# Shaping a minibinder against a DUF1667 protein

The starting design is an 85-residue minibinder that lays two helices across the strands of its target, a DUF1667 domain-containing protein from a Clostridiaceae bacterium.

Target sequence: MKKRIICTVCPQGCEITATFEGDKIVEFTGYGCPRGVEFARTEFTNPLRILSTSVKVEGGCYPLVSVRSDRGIPRSDLMDCMDIIRQVSVKVGTKRGSVVIEHILGSEANVITTADAK

Starting design: GSKEQARMAADNLMEIMQDMAENGEEPEAEDVKMNILFILKYHPSPLSEEFARLMIKSLEENPGMSADEIIEETEKIADEVIANN

A model of the two together, with the target as the first chain:
Amino acid sequence: MKKRIICTVCPQGCEITATFEGDKIVEFTGYGCPRGVEFARTEFTNPLRILSTSVKVEGGCYPLVSVRSDRGIPRSDLMDCMDIIRQVSVKVGTKRGSVVIEHILGSEANVITTADAK
Amino acid sequence: GSKEQARMAADNLMEIMQDMAENGEEPEAEDVKMNILFILKYHPSPLSEEFARLMIKSLEENPGMSADEIIEETEKIADEVIANN
């Protein structure tokens, strides 16, 4: 199983991939400096975070509308959630608070709009 | 046009940040950077690229900015980029 994070040790923002066997990390790839590996080890404490981003709008004046998750998502899952959100859209006229994705990644979290799509 | 695309990119980012501010949430600089790059995909223009570059630089220099501070910075940089024409 593989999970991704963004390294914040330096301005380059390297995308580090961690490979798991069960709960044990067996490999890191994608780091650009020696301290990236140390950063990745500490960051996989995996705290829950609210996802806040945008989703595509069809037929409106603005191509994107803001969305958020309605509960915390593990930090290591945020990029996979972003990939899913990038592949869906909402129709112009969708009201604030509408569910865009139910049970993202099979979790209990939903993705909801935080503004009207216009 | 390029000015219009840059303004719309800034509007989208501020929309995300306004929800965070209303809910008392603290933005993470890496998440804001990812959102900027996603927004840029839907507003491709020279001025949108300049806006994104300056915003990413500002986030790197001040990674602890609050949602309200990011909103202010976004409007300032968008205005500067558009006026640079």

Helix 1 runs from target Y62 past L64 and S66 toward R68. The following loop brings acidic side chains up to target R49 and R68, and helix 2 returns over target S52, T53 and S54 toward P63. All structures here, and all verdicts on binding, are computed rather than measured. Each mutant is compared with the working design, the best one so far.

## 1. N35R

Binder N35, on helix 2, hydrogen-bonds to target T53 and the backbone of S52. Put simply, N35R is predicted to make the binder stick far less tightly. No reliable pose emerges, possibly because arginine is too long for this close polar fit, so N35 stays.

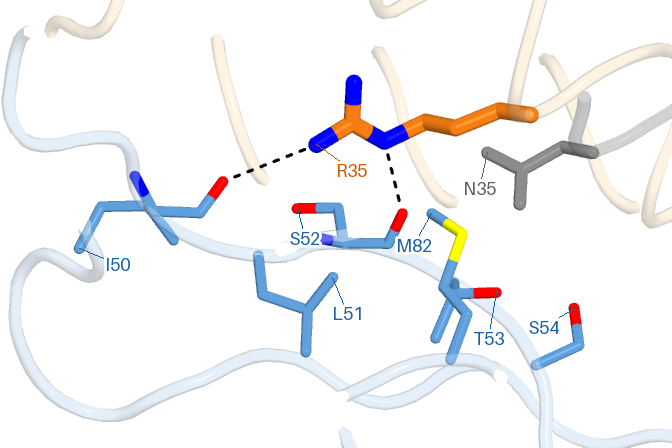
N35R, with the old side chain gray, the new one orange, and target residues including S52 and T53 blue. Here and below, any dashes link polar atoms that lie close in one sampled model; the description keeps to bonds found in a majority of the models.

## 2. M20Y and E28Q

Binder M20, on helix 1, rests against target S52, while the binder's loop residue E28 pairs with target R49. This mutant shows a large loss in computed affinity. The tyrosine only grazes target I50 and S52, and the glutamine finds no lasting partner. Poorer packing or the missing salt bridge could be responsible.

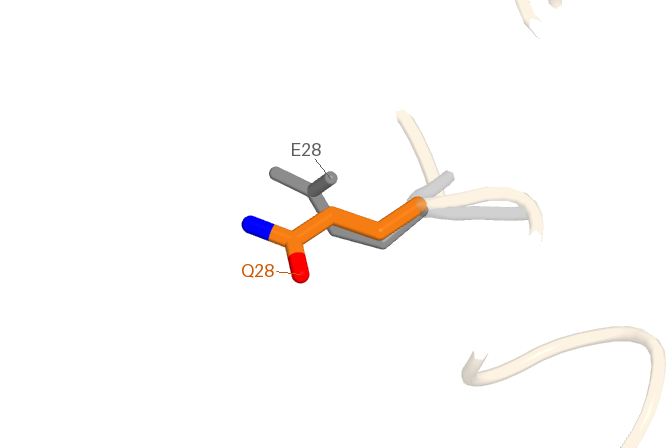
E28Q, with the old binder laid onto the new pose and no target residue near enough to draw.

## 3. N23D

Binder N23, on helix 1, just brushes target R68. Grafting N23D onto the working design greatly loosens its predicted grip. Despite its complementary charge, aspartate hardly engages that arginine either. Packing rearranges elsewhere, with binder M8 leaving target Y62, but the local contacts do not explain the loss.

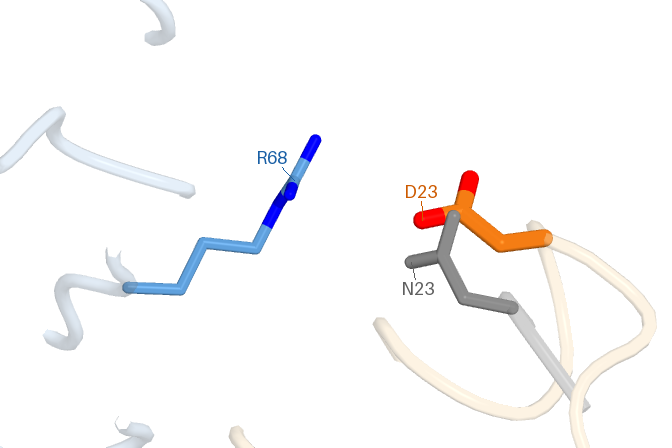
N23D beside target R68.

## 4. N12Q

Binder N12, on helix 1, lies against target L64. In short, N12Q is expected to make the binder stick more tightly. Glutamine keeps that contact, adds target V65 and hydrogen-bonds to target S54. Its extra methylene probably brings the amide within reach of the hydroxyl. N12Q joins the working design.

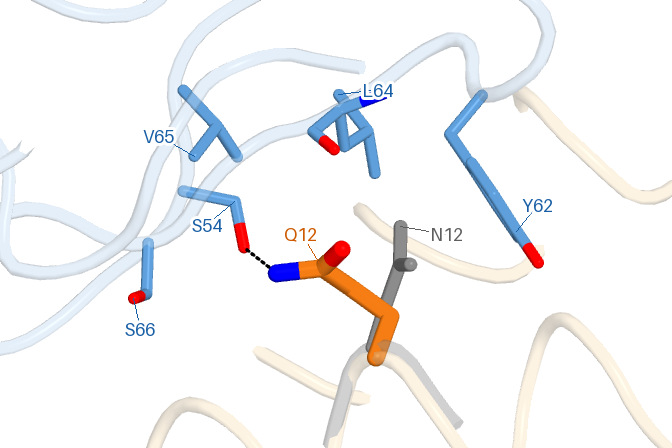
N12Q among target S54, L64 and V65.

## 5. E15D and E22L

On helix 1, binder E15 hydrogen-bonds to the side chain and backbone of target S66 and touches A115, while binder E22 pairs with target R96. Modelled against the target, the mutant loses a great deal of affinity. Aspartate scarcely reaches target S66, and leucine has no stable contact. The shorter acid seems unable to keep the hydrogen bonds, though the lost salt bridge may matter too.

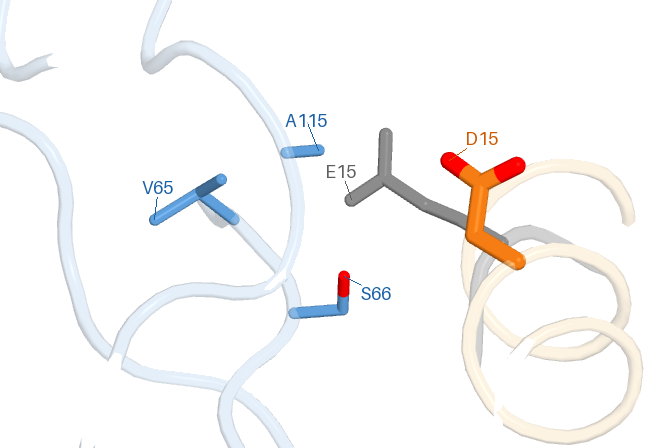
E15D near target V65, S66 and A115.

## 6. F38Q

Binder F38, on helix 2, covers target S54, L64 and R86. Introducing F38Q leaves the predicted grip about the same. Glutamine makes only glancing contact with target R86, which suggests that the ring's packing is dispensable here. The working design keeps F38.

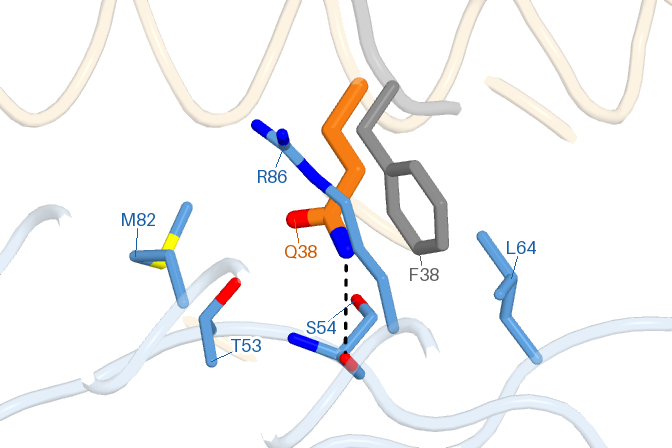
F38Q facing target S54, L64 and R86.

## 7. I39P and Y42R

On helix 2, binder I39 and Y42 both lean on target L64, with the tyrosine also meeting target K56 and P63. Together, these replacements are predicted to make the binder stick much less tightly. The mutant cannot be placed with confidence. Proline may disrupt the helix, and arginine may be unwelcome beside target K56.

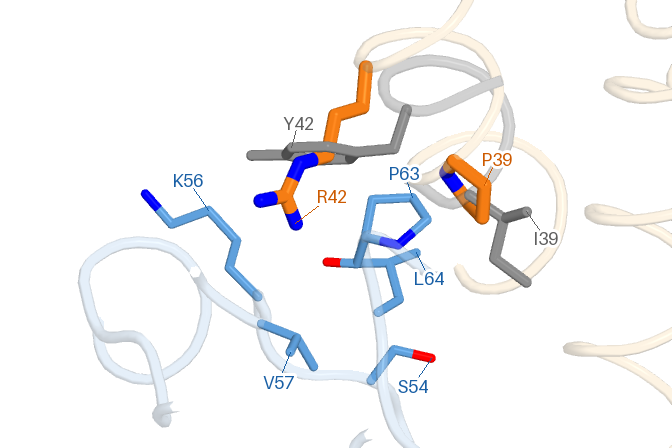
I39P and Y42R, laid onto the earlier design's pose, near target K56, P63 and L64.

## 8. M20A and F38L

Binder M20 touches target S52, and binder F38 spans target S54, L64 and R86. For this mutant, the calculation gives a steep drop in affinity. Alanine loses steady contact, leucine retains only target R86, and binder K41 now sits near that like charge. Since glutamine is tolerated at 38, I suspect M20A, but neither replacement is tested alone.

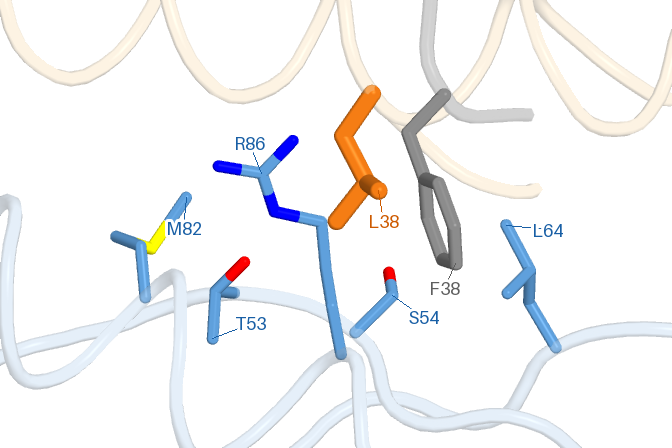
F38L with target S54, L64 and R86.

## 9. D19E

Binder D19, on helix 1, forms a salt bridge with target R68 and touches T114. Putting D19E into the working design sharply weakens its modelled hold. Glutamate keeps those partners and even adds a bridge to target R96, while binder E15 slips off target A115. These contacts do not account for so large a loss.

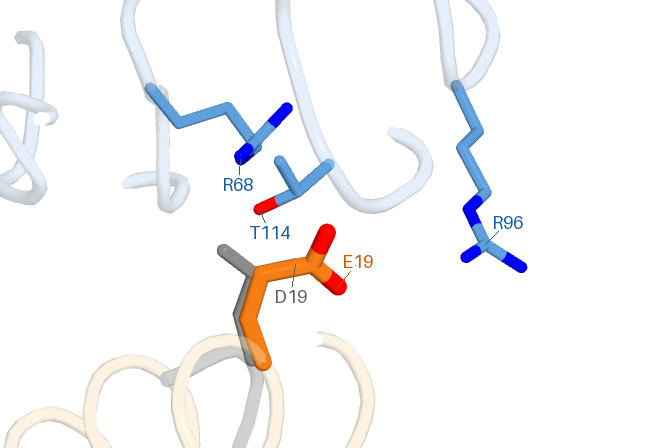
D19E among target R68, R96 and T114.

## 10. E15G and I16R

Binder E15 hydrogen-bonds to target S66, and its neighbour I16 sits over target S52 and T53. Simply put, this pair is expected to make the binder stick far less tightly. No dependable pose results. Glycine removes the hydrogen-bonding side chain and may destabilize helix 1, while arginine may crowd the target strand.

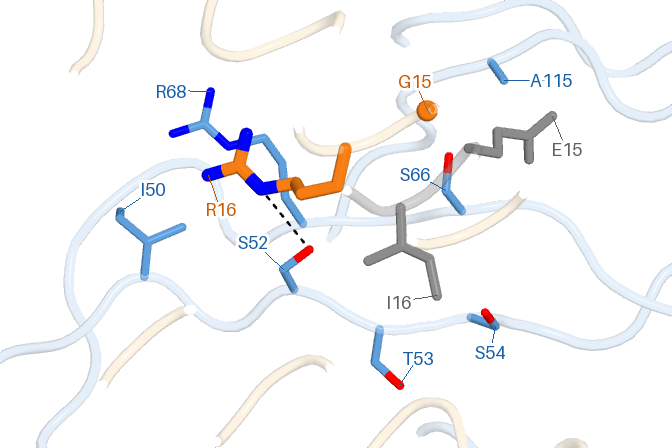
E15G and I16R with target S52, T53 and S66.

## 11. E15M and E22R

Binder E15 engages target S66 and A115, and binder E22 bridges to target R96. The mutant's predicted affinity falls a long way. Methionine lies against target S66 without hydrogen bonds, and arginine merely skims target T114. Packing may be a poor substitute for those bonds, and reversing the charge near target R96 could add to the cost.

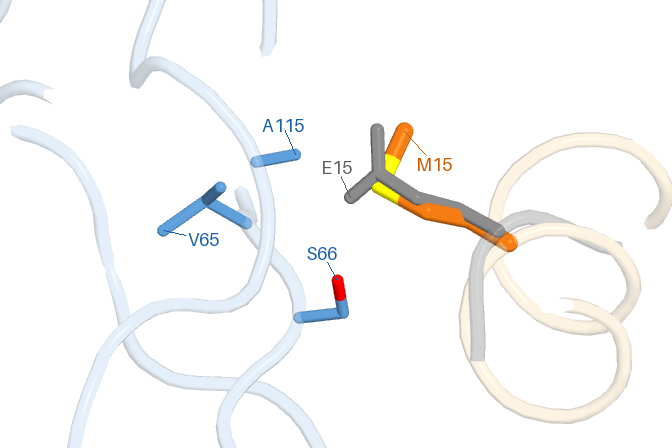
E15M beside target V65, S66 and A115.

## 12. Q12V and N23R

Binder Q12 hydrogen-bonds to target S54 and contacts L64 and V65, while binder N23 lies at the fringe of target R68. Grafting on both replacements loosens the predicted grip. The pose shifts, with valine against target S54, L64 and S66 and the new arginine close to target R68 and R96. The missing hydrogen bond and charge repulsion are both plausible causes.

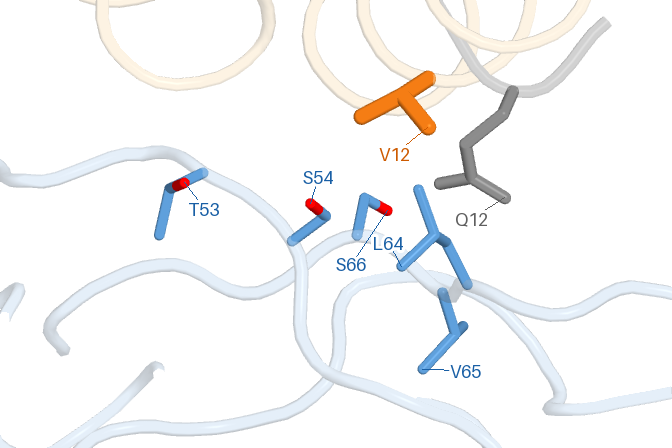
Q12V among target S54, L64 and S66.

## 13. N35F and H43L

Binder N35 bonds to target S52 and T53, and binder H43, in the loop after helix 2, rests on target P63. These replacements make the binder stick less tightly in the model. In a shifted pose, phenylalanine meets target S52 and leucine meets target L64. The ring cannot reproduce the amide's hydrogen bonds, which may help hold the binder in register.

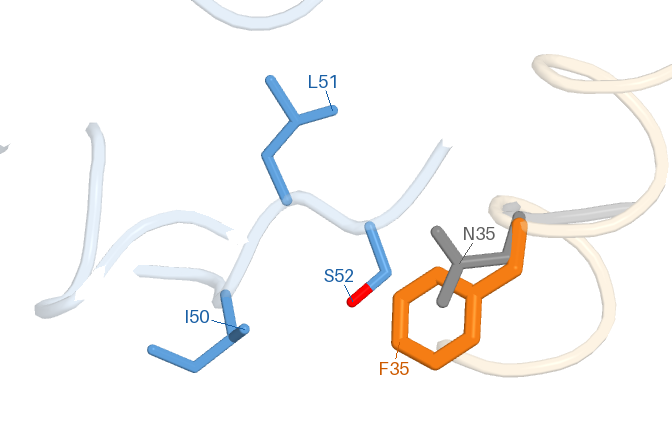
N35F near target I50, L51 and S52, with the old binder laid onto the new pose.

## 14. H43R

Binder H43 contacts target P63 at one end of the interface. The H43R mutant suffers a large loss in computed affinity. Arginine still touches that proline, but binder Y42 no longer does, and binder M20 leaves target S52. The longer, charged side chain may unsettle the surrounding fit.

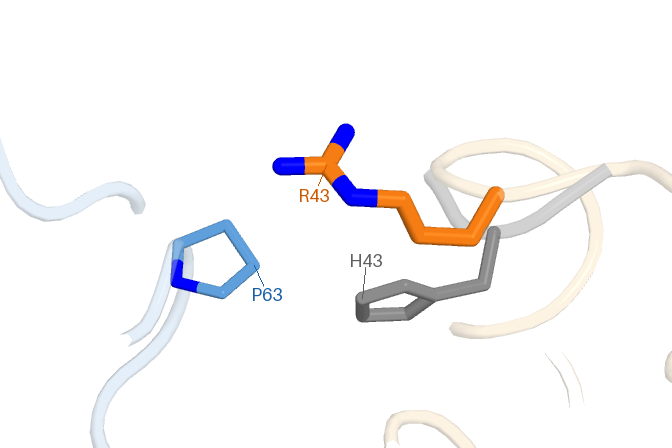
H43R at target P63, with the old binder laid onto the new pose.

## 15. E25D and D31I

In the working design, loop residue E25 lies against target I50, and binder D31, on helix 2, pairs with target R49 and R75. Adding both replacements improves the predicted grip. Binder D25 touches target I50 and bridges to R68, binder I31 nestles against target L78, M79 and M82, and binder E28 picks up target R75. Covering that hydrophobic helix face while the loop satisfies the arginines is a likely explanation, though the credit cannot be divided. Both are carried forward.

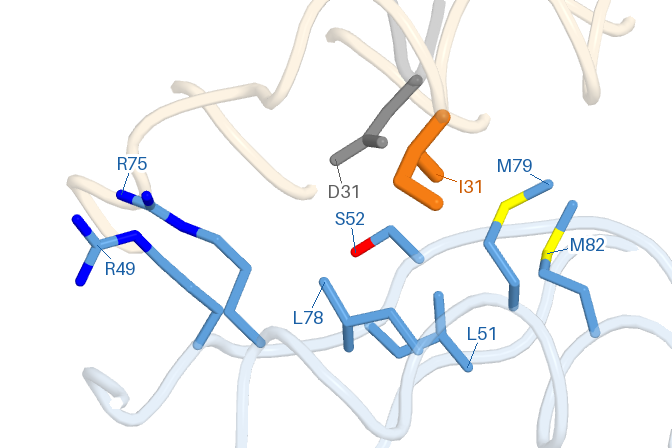
D31I with target R49, R75, L78, M79 and M82.

## 16. E15Y and D19Y

Binder E15 hydrogen-bonds to target S66, and binder D19 pairs with target R68. In brief, the tyrosines are predicted to make the binder stick less tightly. Binder Y15 has no persistent contact, while Y19 lies on target R68 and T114 without a salt bridge. Aromatic bulk apparently fails to repay the lost polar interactions.

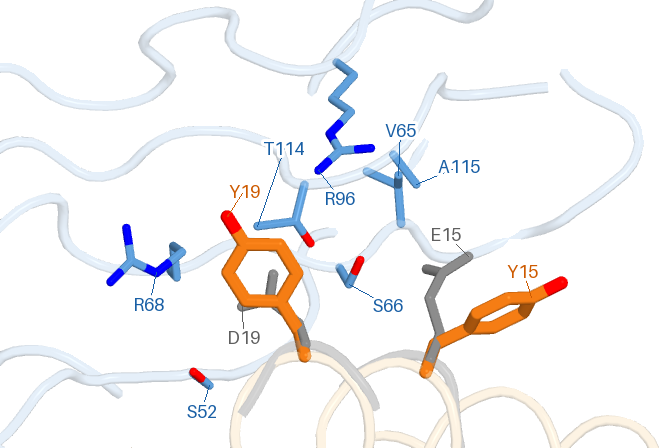
E15Y and D19Y near target S66, R68 and T114.

## 17. I16R and F38D

Binder I16 covers target S52 and T53, and binder F38 meets target S54, L64 and R86. This mutant comes out with much lower predicted affinity. Arginine hydrogen-bonds to target S54 and the T53 backbone, and aspartate bridges to target R86, but binder Q12 loses target S54 and L64. The new bonds may come at the expense of better ones, and burying charges is probably costly.

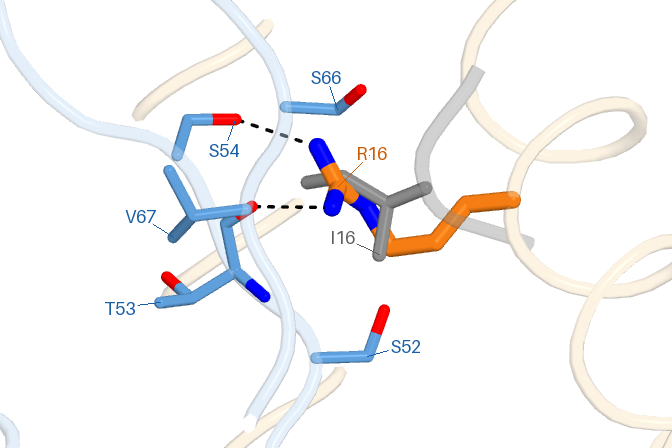
I16R among target S52, T53 and S54.

## The final design and what the target wants

The best design carries N12Q, E25D and D31I, and its predicted binding is far better than the starting design's, with a confidently modelled interface.

Final design: GSKEQARMAADQLMEIMQDMAENGDEPEAEIVKMNILFILKYHPSPLSEEFARLMIKSLEENPGMSADEIIEETEKIADEVIANN

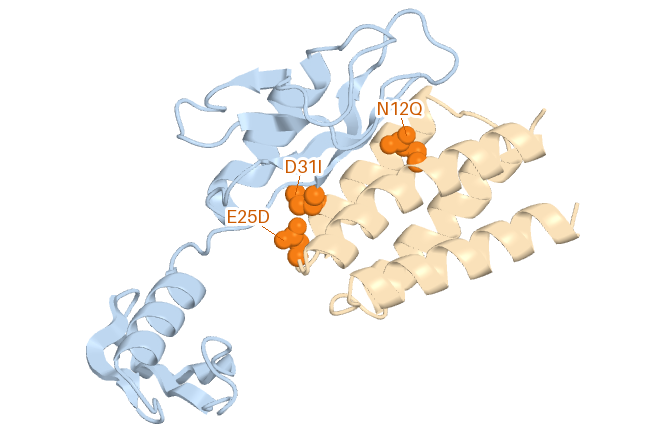
The final complex, with the target pale blue, the binder pale orange and the side chains that differ from the start as orange spheres.

The predictions favor well-fitted polar groups along the target's strands. Single replacements support glutamine at binder position 12, reaching target S54, and asparagine at 35, bonding to target S52 and T53. Glutamate at 15 appears to suit target S66, although it is only ever changed alongside another residue.

Around these, the favored design packs binder I16 and M20 over target S52, and binder I39, Y42 and H43 around target P63 and L64. Isoleucine at 31 covers the target's hydrophobic helix face, while acids at 19, 25 and 28 meet its arginines. Much of this evidence also comes from paired replacements. Binder position 38 tolerates glutamine in place of its ring.

The predictions disfavor arginine at binder positions 35 and 43 and, less certainly, arginine at 16 or proline within helix 2. They also argue for keeping binder D19 and N23: near this target's arginines, a longer acid or an extra one can be costly even when the charges look complementary.